Mutating a minibinder against a TNase-like protein

The binder covered a surface of helices and loops that mixed nonpolar side chains with charged ones. That surface belonged to a TNase-like domain-containing protein from the Sinorhizobium/Ensifer group. All structures and effects on binding described here came from computation, not experiment.

Target sequence: MHKRLFVIAALAVATNPHAVTSAKAGGNINIIDGDTIRMNGITIRIMELDTPETFRSRCENELVLGLAAKKHLRSLIDSGMVTYEATGTDRYGRTLAKVHVGDINVGQQMIRDGFALRYQPGKDAKLARLRHWCGPDAGLDDTWKNTGTK

Starting binder, 71 residues: MEELLKRFEGQDYSKEEFKEMREVLKEAIENGNDKRFLYSYRAYRRFASPKEREVLEYFYRLYEEAVRRRR

Predicted starting complex, target first:
Amino acid sequence: MHKRLFVIAALAVATNPHAVTSAKAGGNINIIDGDTIRMNGITIRIMELDTPETFRSRCENELVLGLAAKKHLRSLIDSGMVTYEATGTDRYGRTLAKVHVGDINVGQQMIRDGFALRYQPGKDAKLARLRHWCGPDAGLDDTWKNTGTK
Amino acid sequence: MEELLKRFEGQDYSKEEFKEMREVLKEAIENGNDKRFLYSYRAYRRFASPKEREVLEYFYRLYEEAVRRRR
Repeated sequence: MHKRLFVIAALAVATNPHAVTSAKAGGNINIIDGDTIRMNGITIRIMELDTPETFRSRCENELVLGLAAKKHLRSLIDSGMVTYEATGTDRYGRTLAKVHVGDINVGQQMIRDGFALRYQPGKDAKLARLRHWCGPDAGLDDTWKNTGTK
Repeated sequence: MEELLKRFEGQDYSKEEFKEMREVLKEAIENGNDKRFLYSYRAYRRFASPKEREVLEYFYRLYEEAVRRRR
């Protein structure tokens, strides 16, 4: 299908706006977060999983689990040849993709290894994942912004 | 305080990899939010590579200096 992309680009009006549909990792790969990598100048959001936040985490356990997930992703990425299949771009300009190391689907492996949860859209699903990591009393507005001595 | 933030901002530690540490250090310096800084520092240090640990050590030294200046 890659060769047909160049034909479609000559004909079609951005009906398939993928920048890269498959690429082999050949350089430095940065792990941005447990579900996000940067490779060859492209920021890739790995599809179908969510990992605990490492930025503005809502509880200490979320940060710890998120850093553990990030380290585990590093280990997977380093274990073999990385490829990805782009399926779109999100509103932040990140490439949405399935990522593989050899034949291993990285997103599925992260979930199987206990470092990620399956992504479901919407606020209620996000709250459920947060409460999985932070406990039943966690809320999406929890933060260290309350600087009083708690 | 302004001098301390200038030294911090003049360093190339604002990469995405240290975004949380940069934010919580600023909050500790500006607003005294020590608890969040210390939690984040401990968590990062637990998983840090040797290179990352060098950067975290610099963050911690700036934090210590900020605490000293409060008295």

Each trial mutated the running best, which at first was the starting binder.

1. With lysine 19 to isoleucine and asparagine 33 to valine, the binder appeared in the model to bind about as tightly. Lys19, in helix 2, had rested against target Phe55, and loop residue Asn33 had grazed target Thr147. Neither replacement kept a steady contact, but the binder shifted, bringing its Glu16 to Phe55 and its Asp12 to target Lys70 and Arg74, perhaps in compensation. Neither mutation was kept.

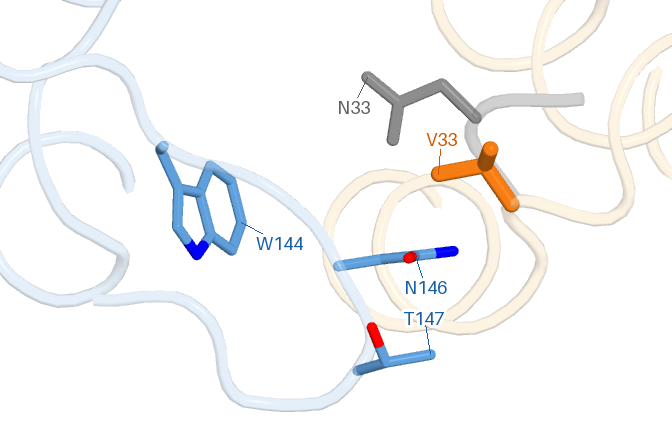
Asparagine 33 to valine near target Trp144, Asn146 and Thr147, with the old side chain gray, the new one orange and target residues blue. Each close-up shows one of several predicted models, with close polar atoms joined by dashes; the description keeps to bonds found in a majority of the models.

2. Lysine 35 to leucine weakened predicted binding. Lys35, in helix 3, had only brushed target Lys150, and the variant could not be placed reliably. So faint a contact did not explain the loss.

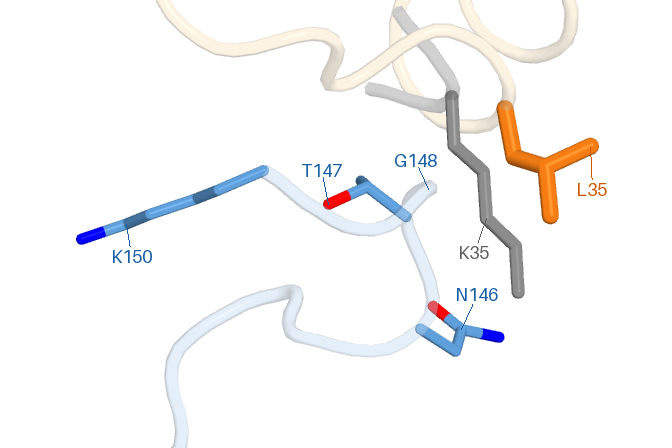
Lysine 35 to leucine near target Asn146, Thr147, Gly148 and Lys150.

3. Our model suggested that phenylalanine 47 to methionine hindered recognition of the target. Phe47, in helix 3, had lain on the nonpolar target residues Val64, Leu67 and Ala68. The variant's position was uncertain, but flexible methionine may have covered this patch less well than a rigid ring.

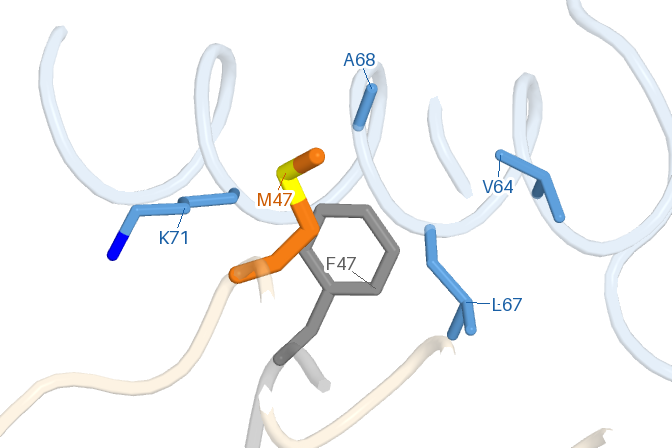
Phenylalanine 47 to methionine near target Val64, Leu67, Ala68 and Lys71.

4. The variant combining glutamate 17 to leucine and alanine 43 to glutamine was expected to bind less tightly than the running best. Glu17, in helix 2, had skimmed target Lys70, while Ala43, in helix 3, had sat against target Leu63. No dependable complex emerged. Glutamine may have crowded Leu63, although either mutation could have been responsible.

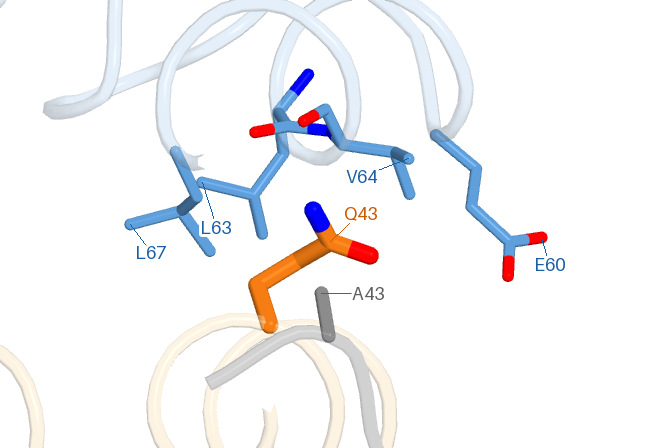
Alanine 43 to glutamine, overlaid on the earlier pose, near target Glu60, Leu63, Val64 and Leu67.

5. With phenylalanine 47 to glutamate, the binder appeared to bind less tightly in the model, which found no convincing placement. Removing the ring and offering a charge to target Val64, Leu67 and Ala68 probably cost hydrophobic packing.

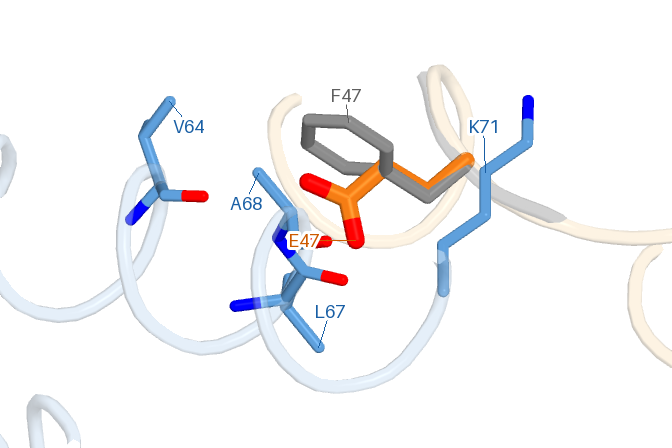
Phenylalanine 47 to glutamate, overlaid on the earlier pose, near target Val64, Leu67, Ala68 and Lys71.

6. Leucine 5 to tyrosine with lysine 19 to glutamine greatly strengthened predicted binding, giving a new running best. Position 5, in helix 1, had no steady target contact before or after, and Gln19 let go of target Phe55. The binder moved: its Asp12 met target Ile31, hydrogen-bonded to Lys70 and formed a salt bridge with Arg74, while its Glu23 lost a salt bridge to target Arg56. Trial 1 had gained similar Asp12 contacts without benefit, so the cause remained unclear, and neither mutation could be credited alone.

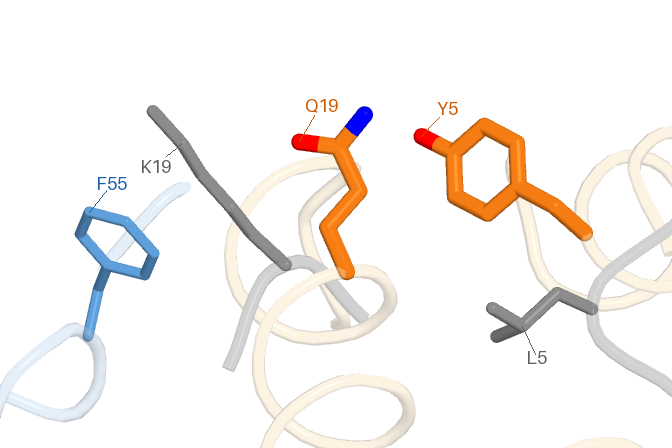
Lysine 19 to glutamine and leucine 5 to tyrosine, with target Phe55.

7. Our model suggested that tyrosine 39 to isoleucine hardly affected recognition. Tyr39, in helix 3, had touched target Glu60 and Leu63, whereas isoleucine reached only Glu60. The binder shifted and lost its Asp12 contacts, but its Glu16, Glu17 and Gln19 engaged target Arg38, Lys70 and Phe55, respectively, possibly balancing the loss. Tyrosine stayed.

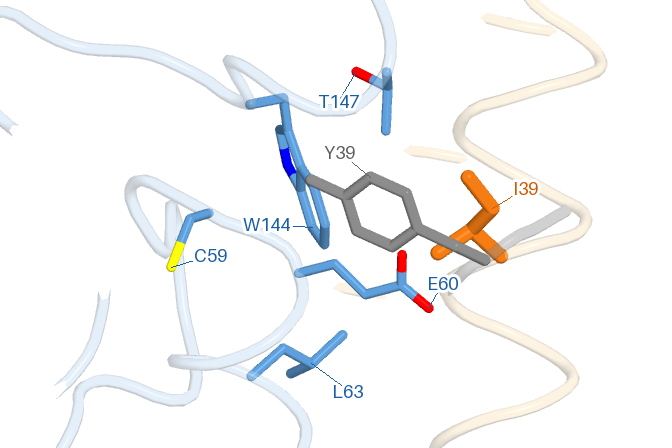
Tyrosine 39 to isoleucine near target Cys59, Glu60, Leu63, Trp144 and Thr147.

8. The glutamate 16 to tryptophan variant was expected to bind about as well as the running best. Glu16, in helix 2, had leaned on target Phe55, but the larger ring found no lasting partner. The repositioned binder traded its Asp12 contacts for others, from its Gln19, Glu23 and Glu27 to target Phe55, Arg56 and Lys145, respectively. The mutation was not kept.

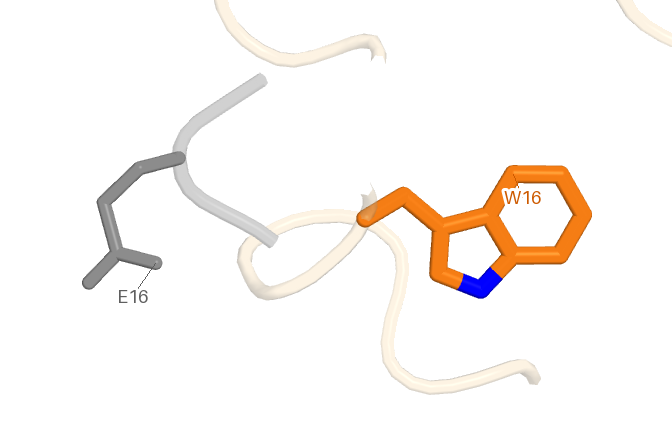
Glutamate 16 to tryptophan, with the old binder overlaid on the new pose and no target residue close enough to draw.

9. With tyrosine 13 to phenylalanine, the modelled binder appeared to bind about as tightly. This loop residue went from packing against target Leu67 to lightly touching Leu67 and Lys70. Its hydroxyl seemed to matter little, and the running best stood.

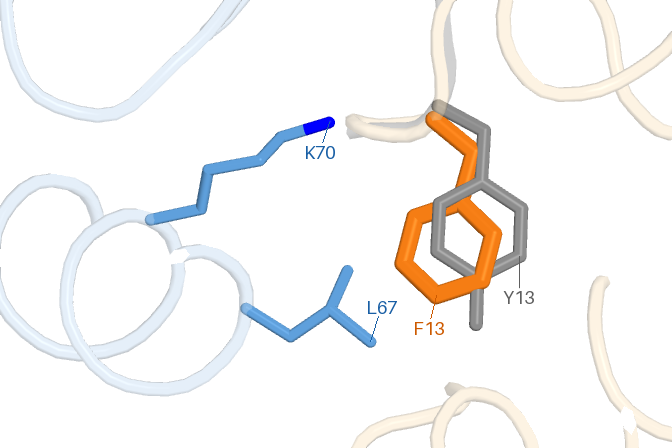
Tyrosine 13 to phenylalanine near target Leu67 and Lys70.

10. Glutamate 16 to glutamine with alanine 43 to serine sharply weakened predicted binding and left the complex poorly defined. The original residues had touched target Phe55 and Leu63, respectively. Since position 16 had tolerated tryptophan, a polar hydroxyl against Leu63 was the likelier problem, though serine was never tested alone.

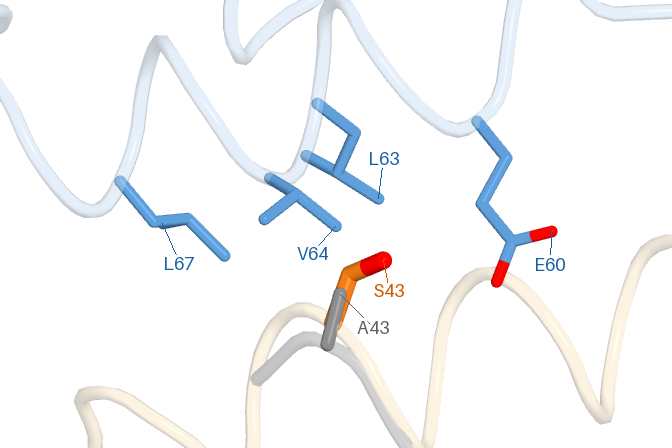
Alanine 43 to serine, overlaid on the earlier pose, near target Glu60, Leu63, Val64 and Leu67.

11. Our model suggested that phenylalanine 47 to aspartate severely hindered recognition. In the running best, Phe47 lay against target Leu67, Ala68 and Lys71, with a backbone hydrogen bond to Lys71. The variant had no trustworthy placement. Short, charged aspartate presumably could not replace the ring's nonpolar surface, even with a lysine nearby.

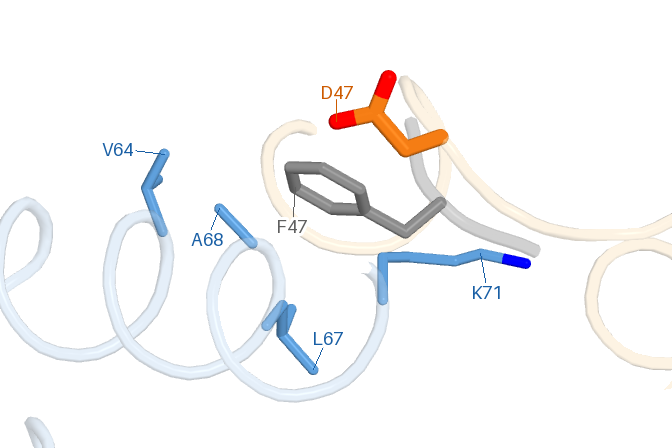
Phenylalanine 47 to aspartate, overlaid on the earlier pose, near target Val64, Leu67, Ala68 and Lys71.

12. The variant combining arginine 42 to threonine and tyrosine 44 to methionine was expected to bind far less tightly than the running best. In helix 3, Arg42 had formed a salt bridge with target Glu60, and Tyr44 had covered target Leu63 and Leu67. The variant's position was unresolved, and losing either the charge or the ring could have hurt.

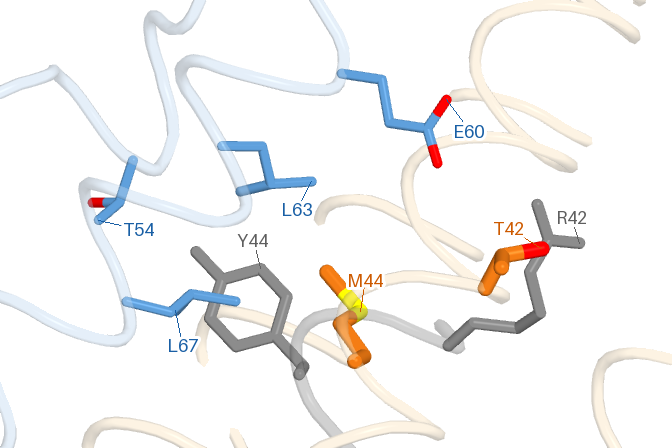
Tyrosine 44 to methionine and arginine 42 to threonine, with target Thr54, Glu60, Leu63 and Leu67.

13. With arginine 36 to methionine and phenylalanine 47 to isoleucine, the binder appeared to bind much less tightly in the model and could not be reliably positioned. Arg36, in helix 3, had rested on target Trp144 and hydrogen-bonded to its backbone, a bond methionine's side chain could not donate. Isoleucine also removed the ring from target Leu67, Ala68 and Lys71, so the two effects could not be separated.

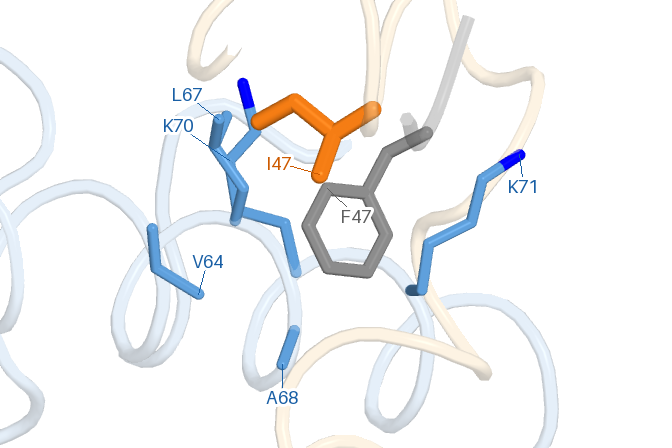
Phenylalanine 47 to isoleucine, overlaid on the earlier pose, near target Val64, Leu67, Ala68, Lys70 and Lys71.

14. Arginine 36 to leucine with serine 40 to tryptophan greatly weakened predicted binding, leaving no credible arrangement. Leucine could not supply the side-chain hydrogen bond to target Trp144. Ser40, also in helix 3, had just reached target Leu63, and tryptophan may have been too bulky there. Either could account for the result.

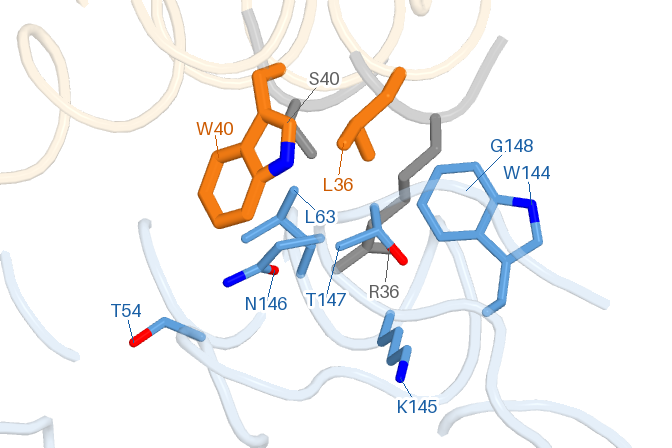
Arginine 36 to leucine and serine 40 to tryptophan, with target Thr54, Leu63 and the stretch from Trp144 to Gly148.

15. Our model suggested that aspartate 12 to glycine made little difference to recognition. Glycine kept none of this loop residue's contacts with target Ile31, Lys70 and Arg74, implying that even the salt bridge contributed little. Exposed charge pairs often gain little because water competes for them. Aspartate was retained.

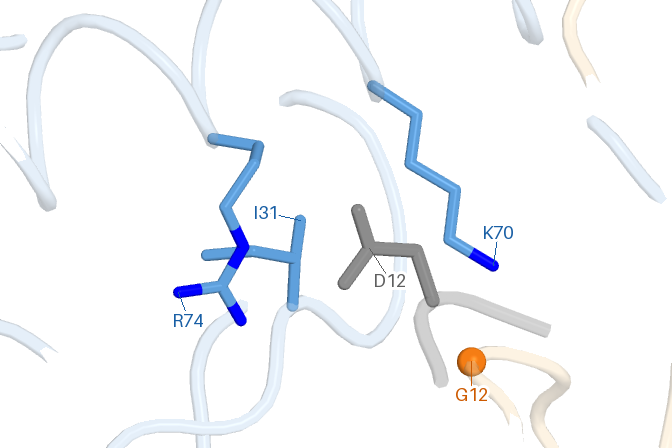
Aspartate 12 to glycine near target Ile31, Lys70 and Arg74.

16. The arginine 46 to isoleucine variant was expected to bind far more tightly than the running best, and replaced it. Arg46, in helix 3, had only grazed target Val64, whereas isoleucine packed against it, probably a better match for that nonpolar side chain. The binder also resettled, giving up its Asp12 contacts and bringing its Phe8, in helix 1, onto target Ala68, Lys71 and His72.

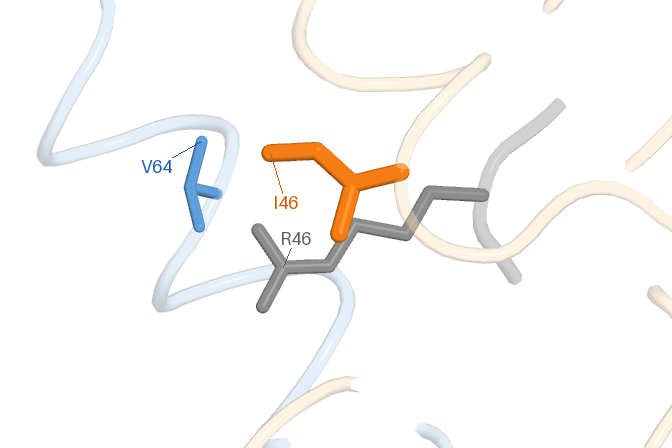
Arginine 46 to isoleucine beside target Val64.

17. With phenylalanine 8 to tyrosine and tyrosine 39 to isoleucine, the modelled binder appeared to bind far less tightly and lacked a well-defined position. Phe8 had nestled among target Ala68, Lys71, His72 and Phe115, where an added hydroxyl may have fitted poorly. Tyr39 had by then hydrogen-bonded to target Ser57 and packed against Cys59, Glu60 and Leu63, so isoleucine may have cost more than in trial 7. Neither effect was isolated.

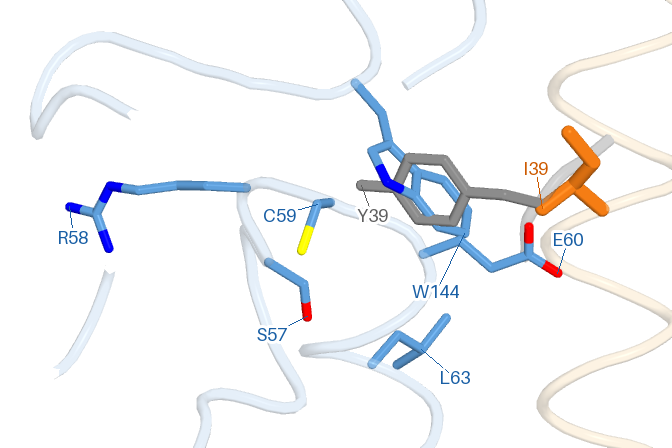
Tyrosine 39 to isoleucine near target Ser57, Arg58, Cys59, Glu60, Leu63 and Trp144.

The best design came from trial 16 and carried leucine 5 to tyrosine, lysine 19 to glutamine and arginine 46 to isoleucine. It was predicted to bind far more tightly than the start, with a confidently modelled interface.

Final binder: MEELYKRFEGQDYSKEEFQEMREVLKEAIENGNDKRFLYSYRAYRIFASPKEREVLEYFYRLYEEAVRRRR

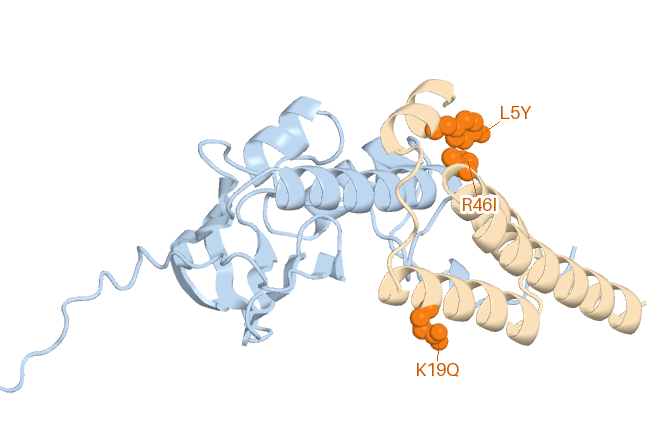
The final complex, with the target pale blue, the binder pale orange and side chains differing from the start as orange spheres.

For this target, the predictions favored nonpolar packing by binder helix 3 over target Leu63, Val64, Leu67 and Ala68. The clearest preferences were an aromatic ring at binder position 47 and branched, hydrophobic isoleucine at 46. Small Ala43 and aromatic Tyr44 completed that patch, while binder Phe8 extended it toward target Phe115, though these three were changed only in pairs with other mutations.

Around the patch, the best model used polar side chains: binder Arg42 paired with target Glu60, Tyr39 hydrogen-bonded to Ser57, and Arg36 lay on Trp144 while bonding to the backbone of Phe55 and Ser57. Binder Glu20 and Glu27 met target Lys70 and Arg56. The predictions argued against acids or methionine at binder position 47 and leucine at 35 and, less certainly, against polar residues at 43, bulk at 40 and purely nonpolar residues at 36.